# Annotated walk-through: a nanobody against cobalt chelatase

The target is a cobalt chelatase from Tissierellia; the sequence shown may be one domain of it.

Target sequence: MKGITVCFFGTTHMDTYNACIKPIFDYVKNEYGKEYEVEMAFTSRIIKKRLKDRGVMDVKNEKEALDHFKSLGIDEPIVFSTHLLEGLEYEKILSLKEFYPGLRVSKPLFADKDAINEFTKKAIFPEDECTVWMGHGTSHKVDDVYDYCDECFKKNGGENVFVATVEGRRSLETILPELEKFKDKKITLRPMMLVSGDHAKNDMAGDEPDSWKSILTQKGFKVEAVLKGLGEFDFAREMFYDRLKEVL

Starting nanobody, numbered by simple count along the chain: QVQLQESGGGLVQAGGSLRLSCAASGTLSKFDEMGWYRQAPGKEREFVAAIRRSGSTIYADSVKGRFTISRDNAKNTVYLQMNSLKPEDTAVYYCAVDYINYWTDTLKEYWGQGTQVTVSS

All structures and all shifts in binding described here come from computation; none has been measured at the bench.

## I100W

Ile100 sits in CDR3, the nanobody's third binding loop, where it packs against the target's Ile46. The replacement puts tryptophan there.

This candidate ranks higher than the starting nanobody and becomes the working design. Trp100 leaves Ile46 and lies against the target's Phe9 and His136 instead. Nearby, the binder's Tyr102 gives up its contact with Phe9, and its Trp103 gives up Thr138. The likely benefit is the broad aromatic surface of tryptophan, which suits a patch containing Phe9 and His136.

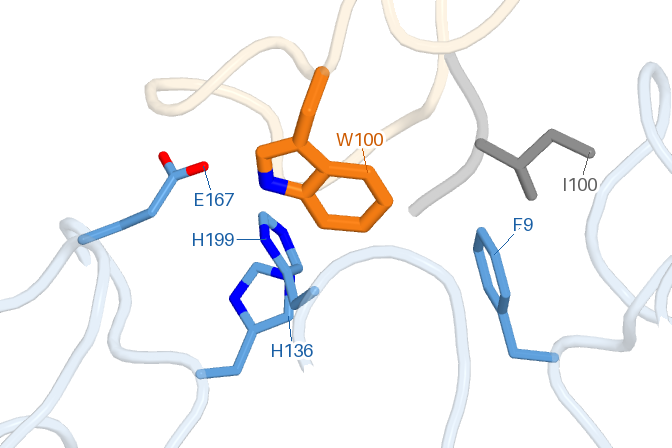
Close-up of I100W with the old binder laid onto the new pose: old side chain gray, new one orange, and target residues Phe9, His136, Glu167 and His199 blue. Only one of the repeated predictions is pictured each time, with dashes for its possible hydrogen bonds; the text follows the consensus of the predictions, so the two can differ.

## I58L

Ile58, in CDR2, packs against the target's Arg54. Here it is exchanged for leucine, a side chain of the same size and greasiness but a different shape.

The replacement is expected to hurt binding, so the working design stays as it is. Leu58 makes only slight contact with Arg54. With size and polarity matched, the difference in branching is the probable cause: leucine seems to fit less snugly here.

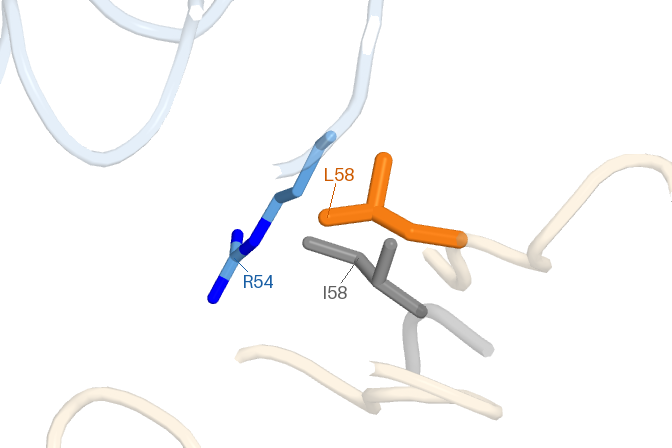
Close-up of I58L, with the target's Arg54.

## D98Y

Asp98 lies in CDR3 and forms a salt bridge with the target's Arg50, packing against it as well. The replacement is tyrosine, which is larger and uncharged.

The candidate ranks far lower and is set aside. The modelling does not settle on a reliable pose, so no new contacts can be read from it. Losing the negative charge opposite Arg50 is a reasonable explanation.

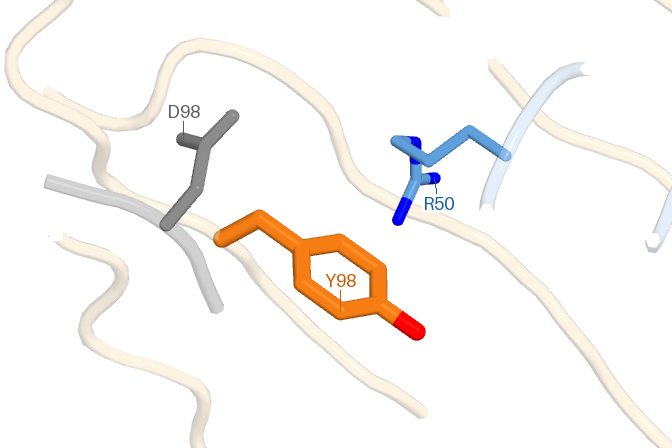
Close-up of D98Y, with the target's Arg50.

## T106V

Thr106, also in CDR3, makes only marginal contact with the target's Glu89 and Lys92. Valine has nearly the same size but lacks the hydroxyl group.

Its rank is lower than that of the working design, which is kept. Val106 has no lasting contact with the target. Since Thr106 had so little contact to lose, the interface does not really explain the drop.

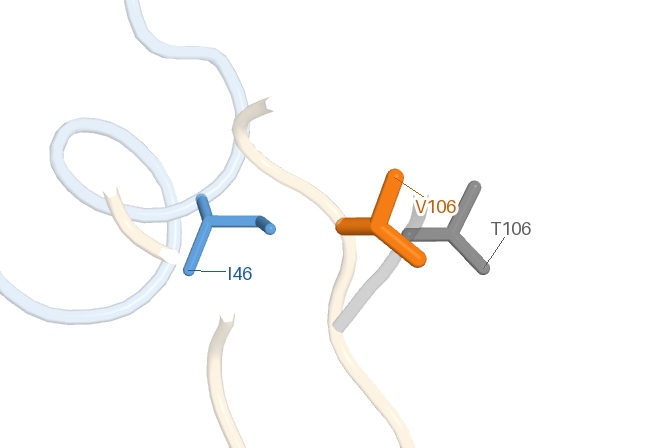
Close-up of T106V with the old binder laid onto the new pose, and the target's Ile46.

## R52D

Arg52, in CDR2, hydrogen-bonds to the target's Thr12 and packs on His13. It also sits close to the target's Arg54, a pairing of like charges. Aspartate reverses the charge and shortens the side chain.

The replacement is expected to hurt badly, and the working design does not change. No dependable pose emerges. Removing the clash of charges with Arg54 evidently does not rescue the candidate; the lost reach toward Thr12 and His13 probably matters more.

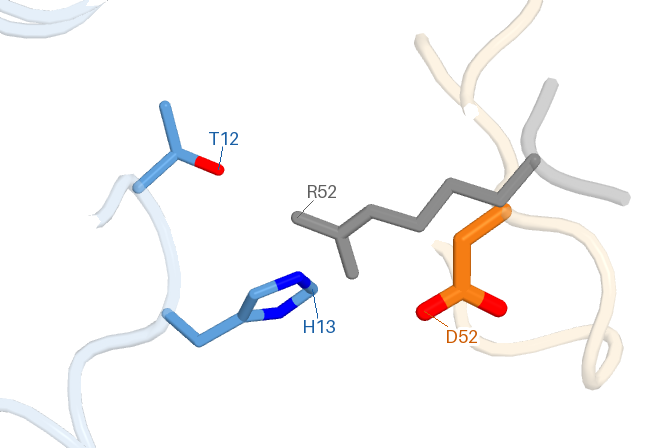
Close-up of R52D, with target residues Thr12 and His13.

## E33Y

Glu33 belongs to CDR1 and forms salt bridges with two target arginines, Arg50 and Arg54. Tyrosine brings an aromatic ring but no charge.

This candidate falls far below the working design, which remains in place. Again the predicted pose is too uncertain to read. The likeliest reason is that two positively charged partners lose their acidic counterpart.

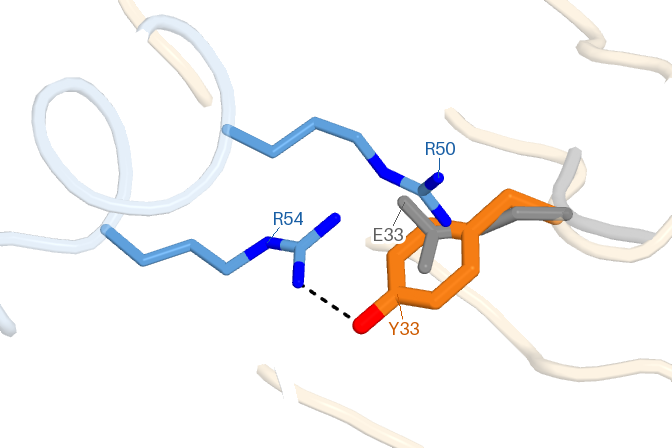
Close-up of E33Y, with target residues Arg50 and Arg54.

## Y102N

Tyr102, in CDR3, packs against the target's Thr138, Ser139 and Glu167, and its backbone hydrogen-bonds to Ser139. Asparagine is smaller and has no ring.

The two designs rank about level, and the working design keeps its tyrosine. Asn102 retains only the contact with Glu167. That so much contact can go at no clear cost suggests that the tyrosine was contributing little to predicted binding.

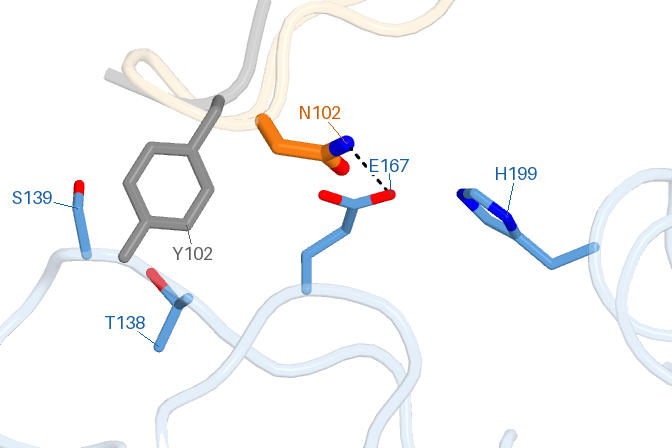
Close-up of Y102N, with target residues Thr138, Ser139, Glu167 and His199.

## R52G

This candidate returns to Arg52 in CDR2, with its hydrogen bond to the target's Thr12, its packing on His13 and its like-charged neighbor Arg54. Glycine removes the side chain altogether.

It ranks far lower, leaving the working design untouched. Gly52 has no steady contact with the target. The binder's Trp103 picks up packing on Thr138, but this does not make up the loss. As with aspartate at this position, the missing long side chain is the probable reason.

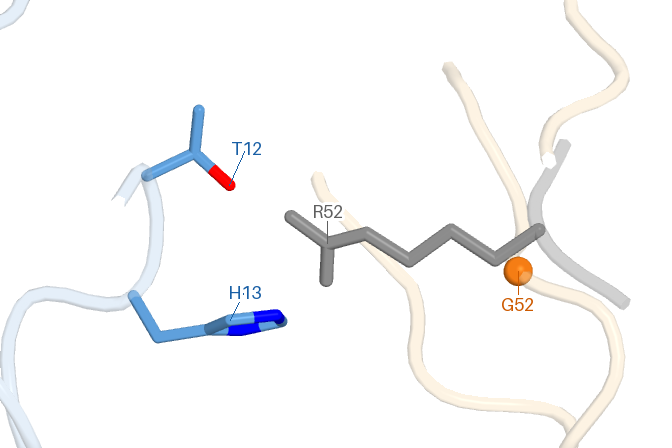
Close-up of R52G, with target residues Thr12 and His13.

## D105G

Asp105, in CDR3, packs against the target's Leu88 and hydrogen-bonds to Thr138. Glycine offers no side chain for either contact.

A large drop in rank follows, and the aspartate stays. The pose cannot be trusted, so there are no new contacts to describe. The simplest inference is that the interface needs a side chain here.

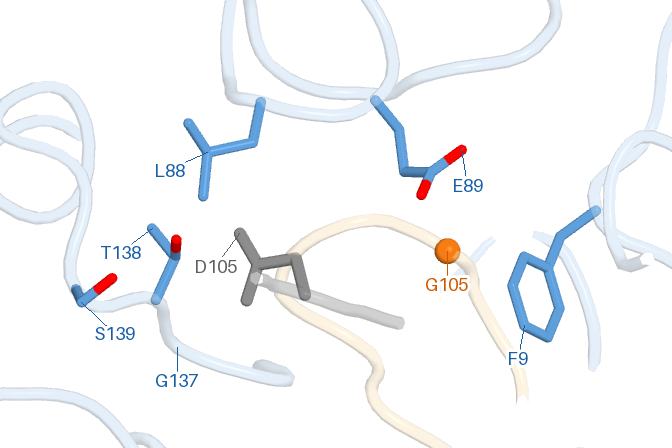
Close-up of D105G laid onto the earlier design's pose, with target residues Phe9, Leu88, Glu89, Gly137, Thr138 and Ser139.

## Y102E

Position 102 in CDR3 comes up again. The working design still has Tyr102, touching the target's Thr138, Ser139 and Glu167, with a backbone hydrogen bond to Ser139. This time the replacement is glutamate.

The candidate ranks higher and becomes the new working design. Glu102 drops the tyrosine's contacts and packs on the target's Phe9 and His199, while the binder's Asp105 gains packing on Phe9. Asn102 made no contact with Phe9 and brought no gain, so the new contacts around Phe9 are a plausible source of the improvement.

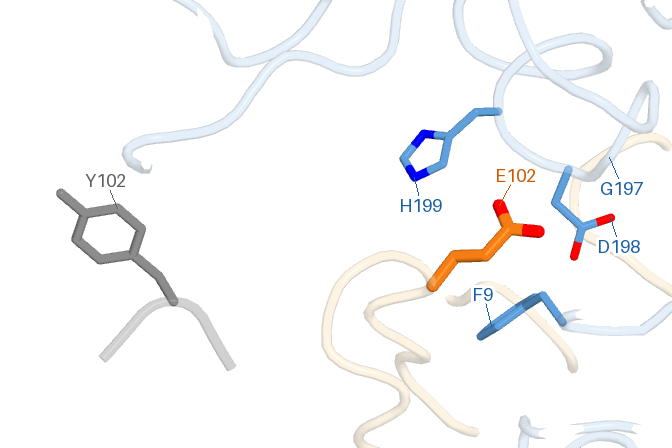
Close-up of Y102E with the old binder laid onto the new pose, and target residues Phe9, Gly197, Asp198 and His199.

## L107E

Leu107, near the end of CDR3, packs on the target's Ile46. The replacement exchanges this greasy side chain for an acidic one.

This candidate ranks far higher and takes over as the working design. Glu107 still packs on Ile46, and now on Ser44 too. Its side chain hydrogen-bonds to Ser44 and to the backbone of Arg45 and Ile46. The whole pose shifts: the binder's Glu33 trades its salt bridge with Arg50 for packing and a hydrogen bond at Thr12, Glu102 leaves His199, Asp105 leaves Phe9, and Asp32 comes close to the like-charged Asp198. Glutamate can form hydrogen bonds that leucine cannot, which probably helps, although the shift makes its own share hard to isolate.

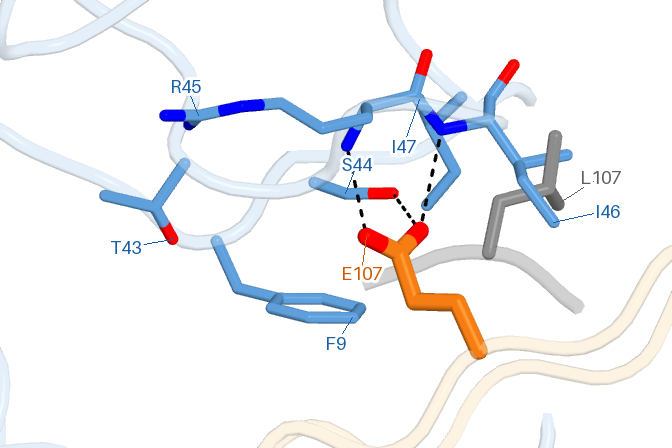
Close-up of L107E with the old binder laid onto the new pose, and target residues Phe9, Thr43, Ser44, Arg45, Ile46 and Ile47.

## E102Q

In the shifted pose, Glu102 in CDR3 packs on the target's Phe9. Glutamine is almost the same size but carries no charge.

There is no meaningful change in rank, and the working design keeps glutamate. Gln102 also packs on Phe9. Elsewhere, the binder's Lys30 loses its salt bridge with the target's Asp210. The level result suggests that the negative charge at position 102 matters little, as long as a side chain of this size is present.

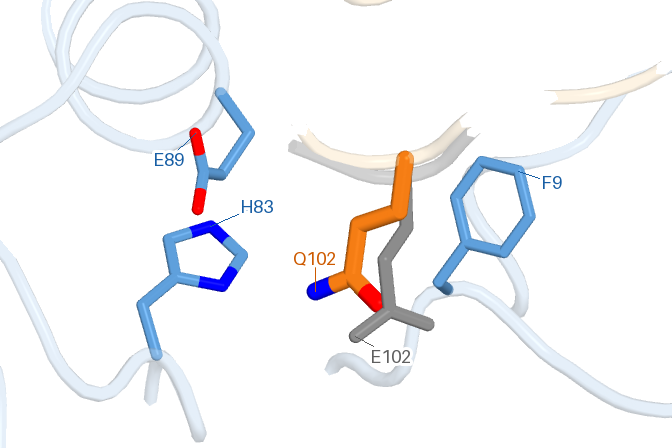
Close-up of E102Q, with target residues Phe9, His83 and Glu89.

## S29T

Ser29, in CDR1, is at the edge of the interface, just grazing the target's Glu208. Threonine adds one methyl group and keeps the hydroxyl.

The candidate performs on a par with the working design, which is retained. Thr29 has no stable contact with the target, while the binder's Tyr37, a framework residue, gains packing on Asp53. With so little contact before or after, position 29 probably has little influence.

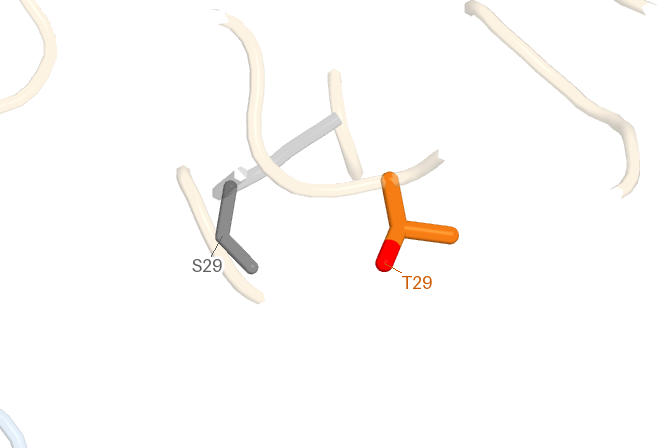
Close-up of S29T with the old binder laid onto the new pose; no target residue is close enough to be drawn.

## W100I

Since the pose shifted, Trp100 in CDR3 packs on the target's Phe9, Thr12, Ile46 and Ile47, and hydrogen-bonds to Asp198. This replacement restores the original isoleucine in the new setting.

It is expected to hurt, and tryptophan stays in the working design. Ile100 keeps Phe9, Ile46 and Ile47 but loses Thr12 and the hydrogen bond. Around it, the binder's Glu33 regains Arg50 but gives up Thr12, and Tyr37 loses a hydrogen bond to Arg50. Isoleucine is smaller and its side chain cannot hydrogen-bond, which may account for the decline.

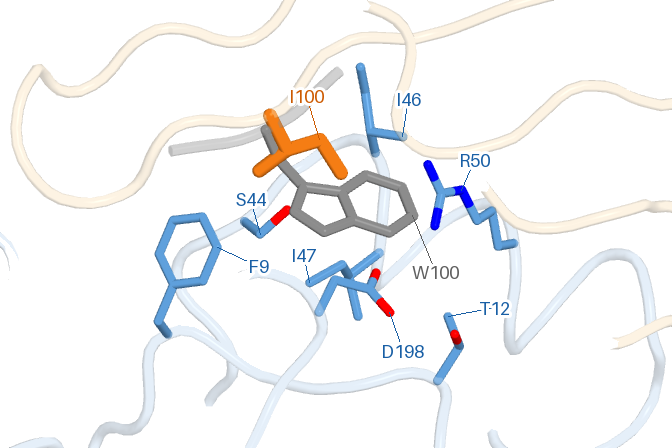
Close-up of W100I, with target residues Phe9, Thr12, Ser44, Ile46, Ile47, Arg50 and Asp198.

## R53Y

Arg53, in CDR2, packs on the target's Asn202 and forms salt bridges with Asp203 and Glu208. Tyrosine gives up the positive charge for an aromatic ring.

The rank hardly moves, so the working design keeps its arginine. Tyr53 packs on Asn202 and Glu208. In the binder's framework, Tyr37 gains contact with the target's Asp53 as Phe47 loses it. Packing by the ring may offset the missing salt bridges.

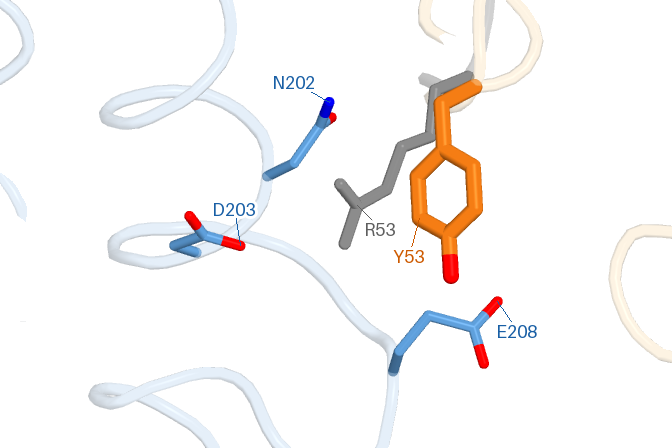
Close-up of R53Y, with target residues Asn202, Asp203 and Glu208.

## E33Y in the shifted pose

Glu33 in CDR1 now hydrogen-bonds to and packs on the target's Thr12, and keeps a salt bridge with Arg54. The replacement is tyrosine, tried earlier in a different setting.

The candidate ranks lower, though not by the wide margin seen before, and the working design stands. Tyr33 packs on Thr12 and Arg50, and the binder's Tyr37 gains packing on Asp53. The loss of negative charge beside the arginines remains the likely problem.

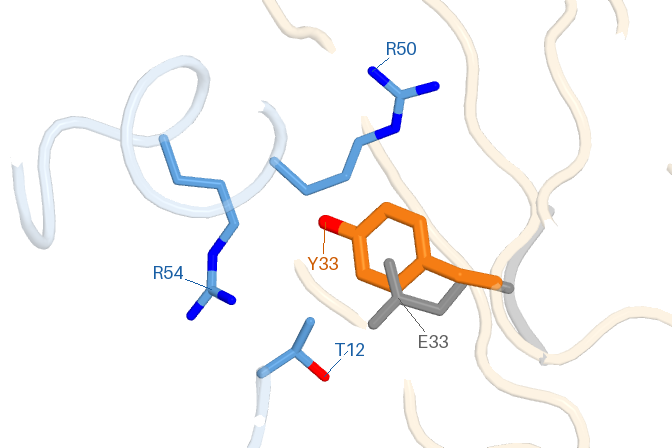
Close-up of E33Y in the shifted pose, with target residues Thr12, Arg50 and Arg54.

## W100L

Trp100 is tested once more, with its packing on the target's Phe9, Thr12, Ile46 and Ile47 and its hydrogen bond to Asp198. Leucine is smaller and purely hydrophobic.

This candidate ranks far lower, and the working design is kept. Leu100 holds on to Phe9, Ile46 and Ile47 but loses Thr12 and Asp198, and the changes at Glu33 and Tyr37 match those seen with isoleucine. The loss of size and hydrogen bonding fits both results, but the contacts do not show why leucine fares worse than isoleucine.

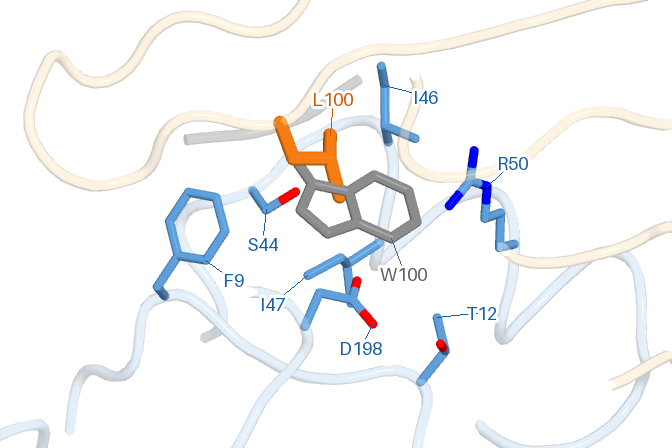
Close-up of W100L, with target residues Phe9, Thr12, Ser44, Ile46, Ile47, Arg50 and Asp198.

## The best design overall

The best design is the one reached with L107E, which also carries I100W and Y102E. It ranks far higher than the starting nanobody, and its predicted interface is a confident one.

Best design: QVQLQESGGGLVQAGGSLRLSCAASGTLSKFDEMGWYRQAPGKEREFVAAIRRSGSTIYADSVKGRFTISRDNAKNTVYLQMNSLKPEDTAVYYCAVDYWNEWTDTEKEYWGQGTQVTVSS

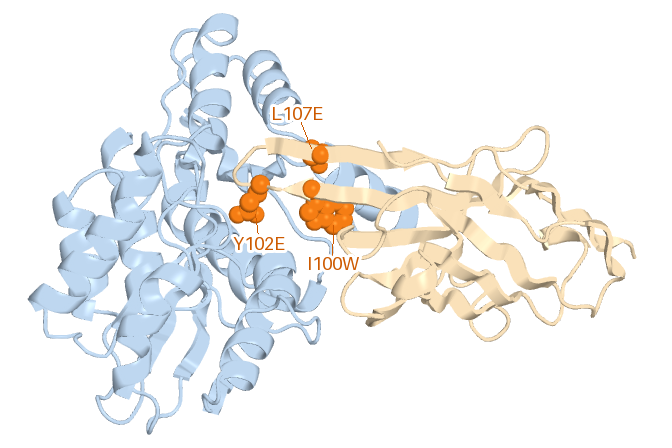
The whole final complex, with the target pale blue, the binder pale orange, and the side chains that differ from the start shown as orange spheres.

## What this target wants from a binder

The predictions favor a CDR3 that presents a large aromatic side chain at position 100, against the target's Phe9, Thr12, Ile46 and Ile47. Tryptophan outranks isoleucine in both settings, and leucine does worse still. At position 107 they favor glutamate over leucine, probably for its hydrogen bonds around Ser44 to Ile46, though the accompanying shift in pose blurs the cause.

The target's arginines, Arg50 and Arg54, call for acidic partners. Asp98 and Glu33 fill that role, and tyrosine is predicted to be worse at either position. CDR2 needs the long arginine at position 52, reaching Thr12 and His13, even with Arg54 nearby; neither aspartate nor glycine replaces it. Position 105 should keep its aspartate rather than glycine, the only alternative tried.

Other positions are more forgiving. At 102, glutamate and glutamine rank alike, while tyrosine and asparagine matched each other in the earlier pose, below glutamate. Position 53 accepts arginine or tyrosine, and position 29 accepts serine or threonine. Small changes are not always harmless, however: isoleucine is preferred to leucine at 58, and threonine to valine at 106, the latter for reasons the contacts leave open.

In short, the predictions advise against removing acids that face the arginines, trimming Arg52, or shrinking the aromatic group at position 100.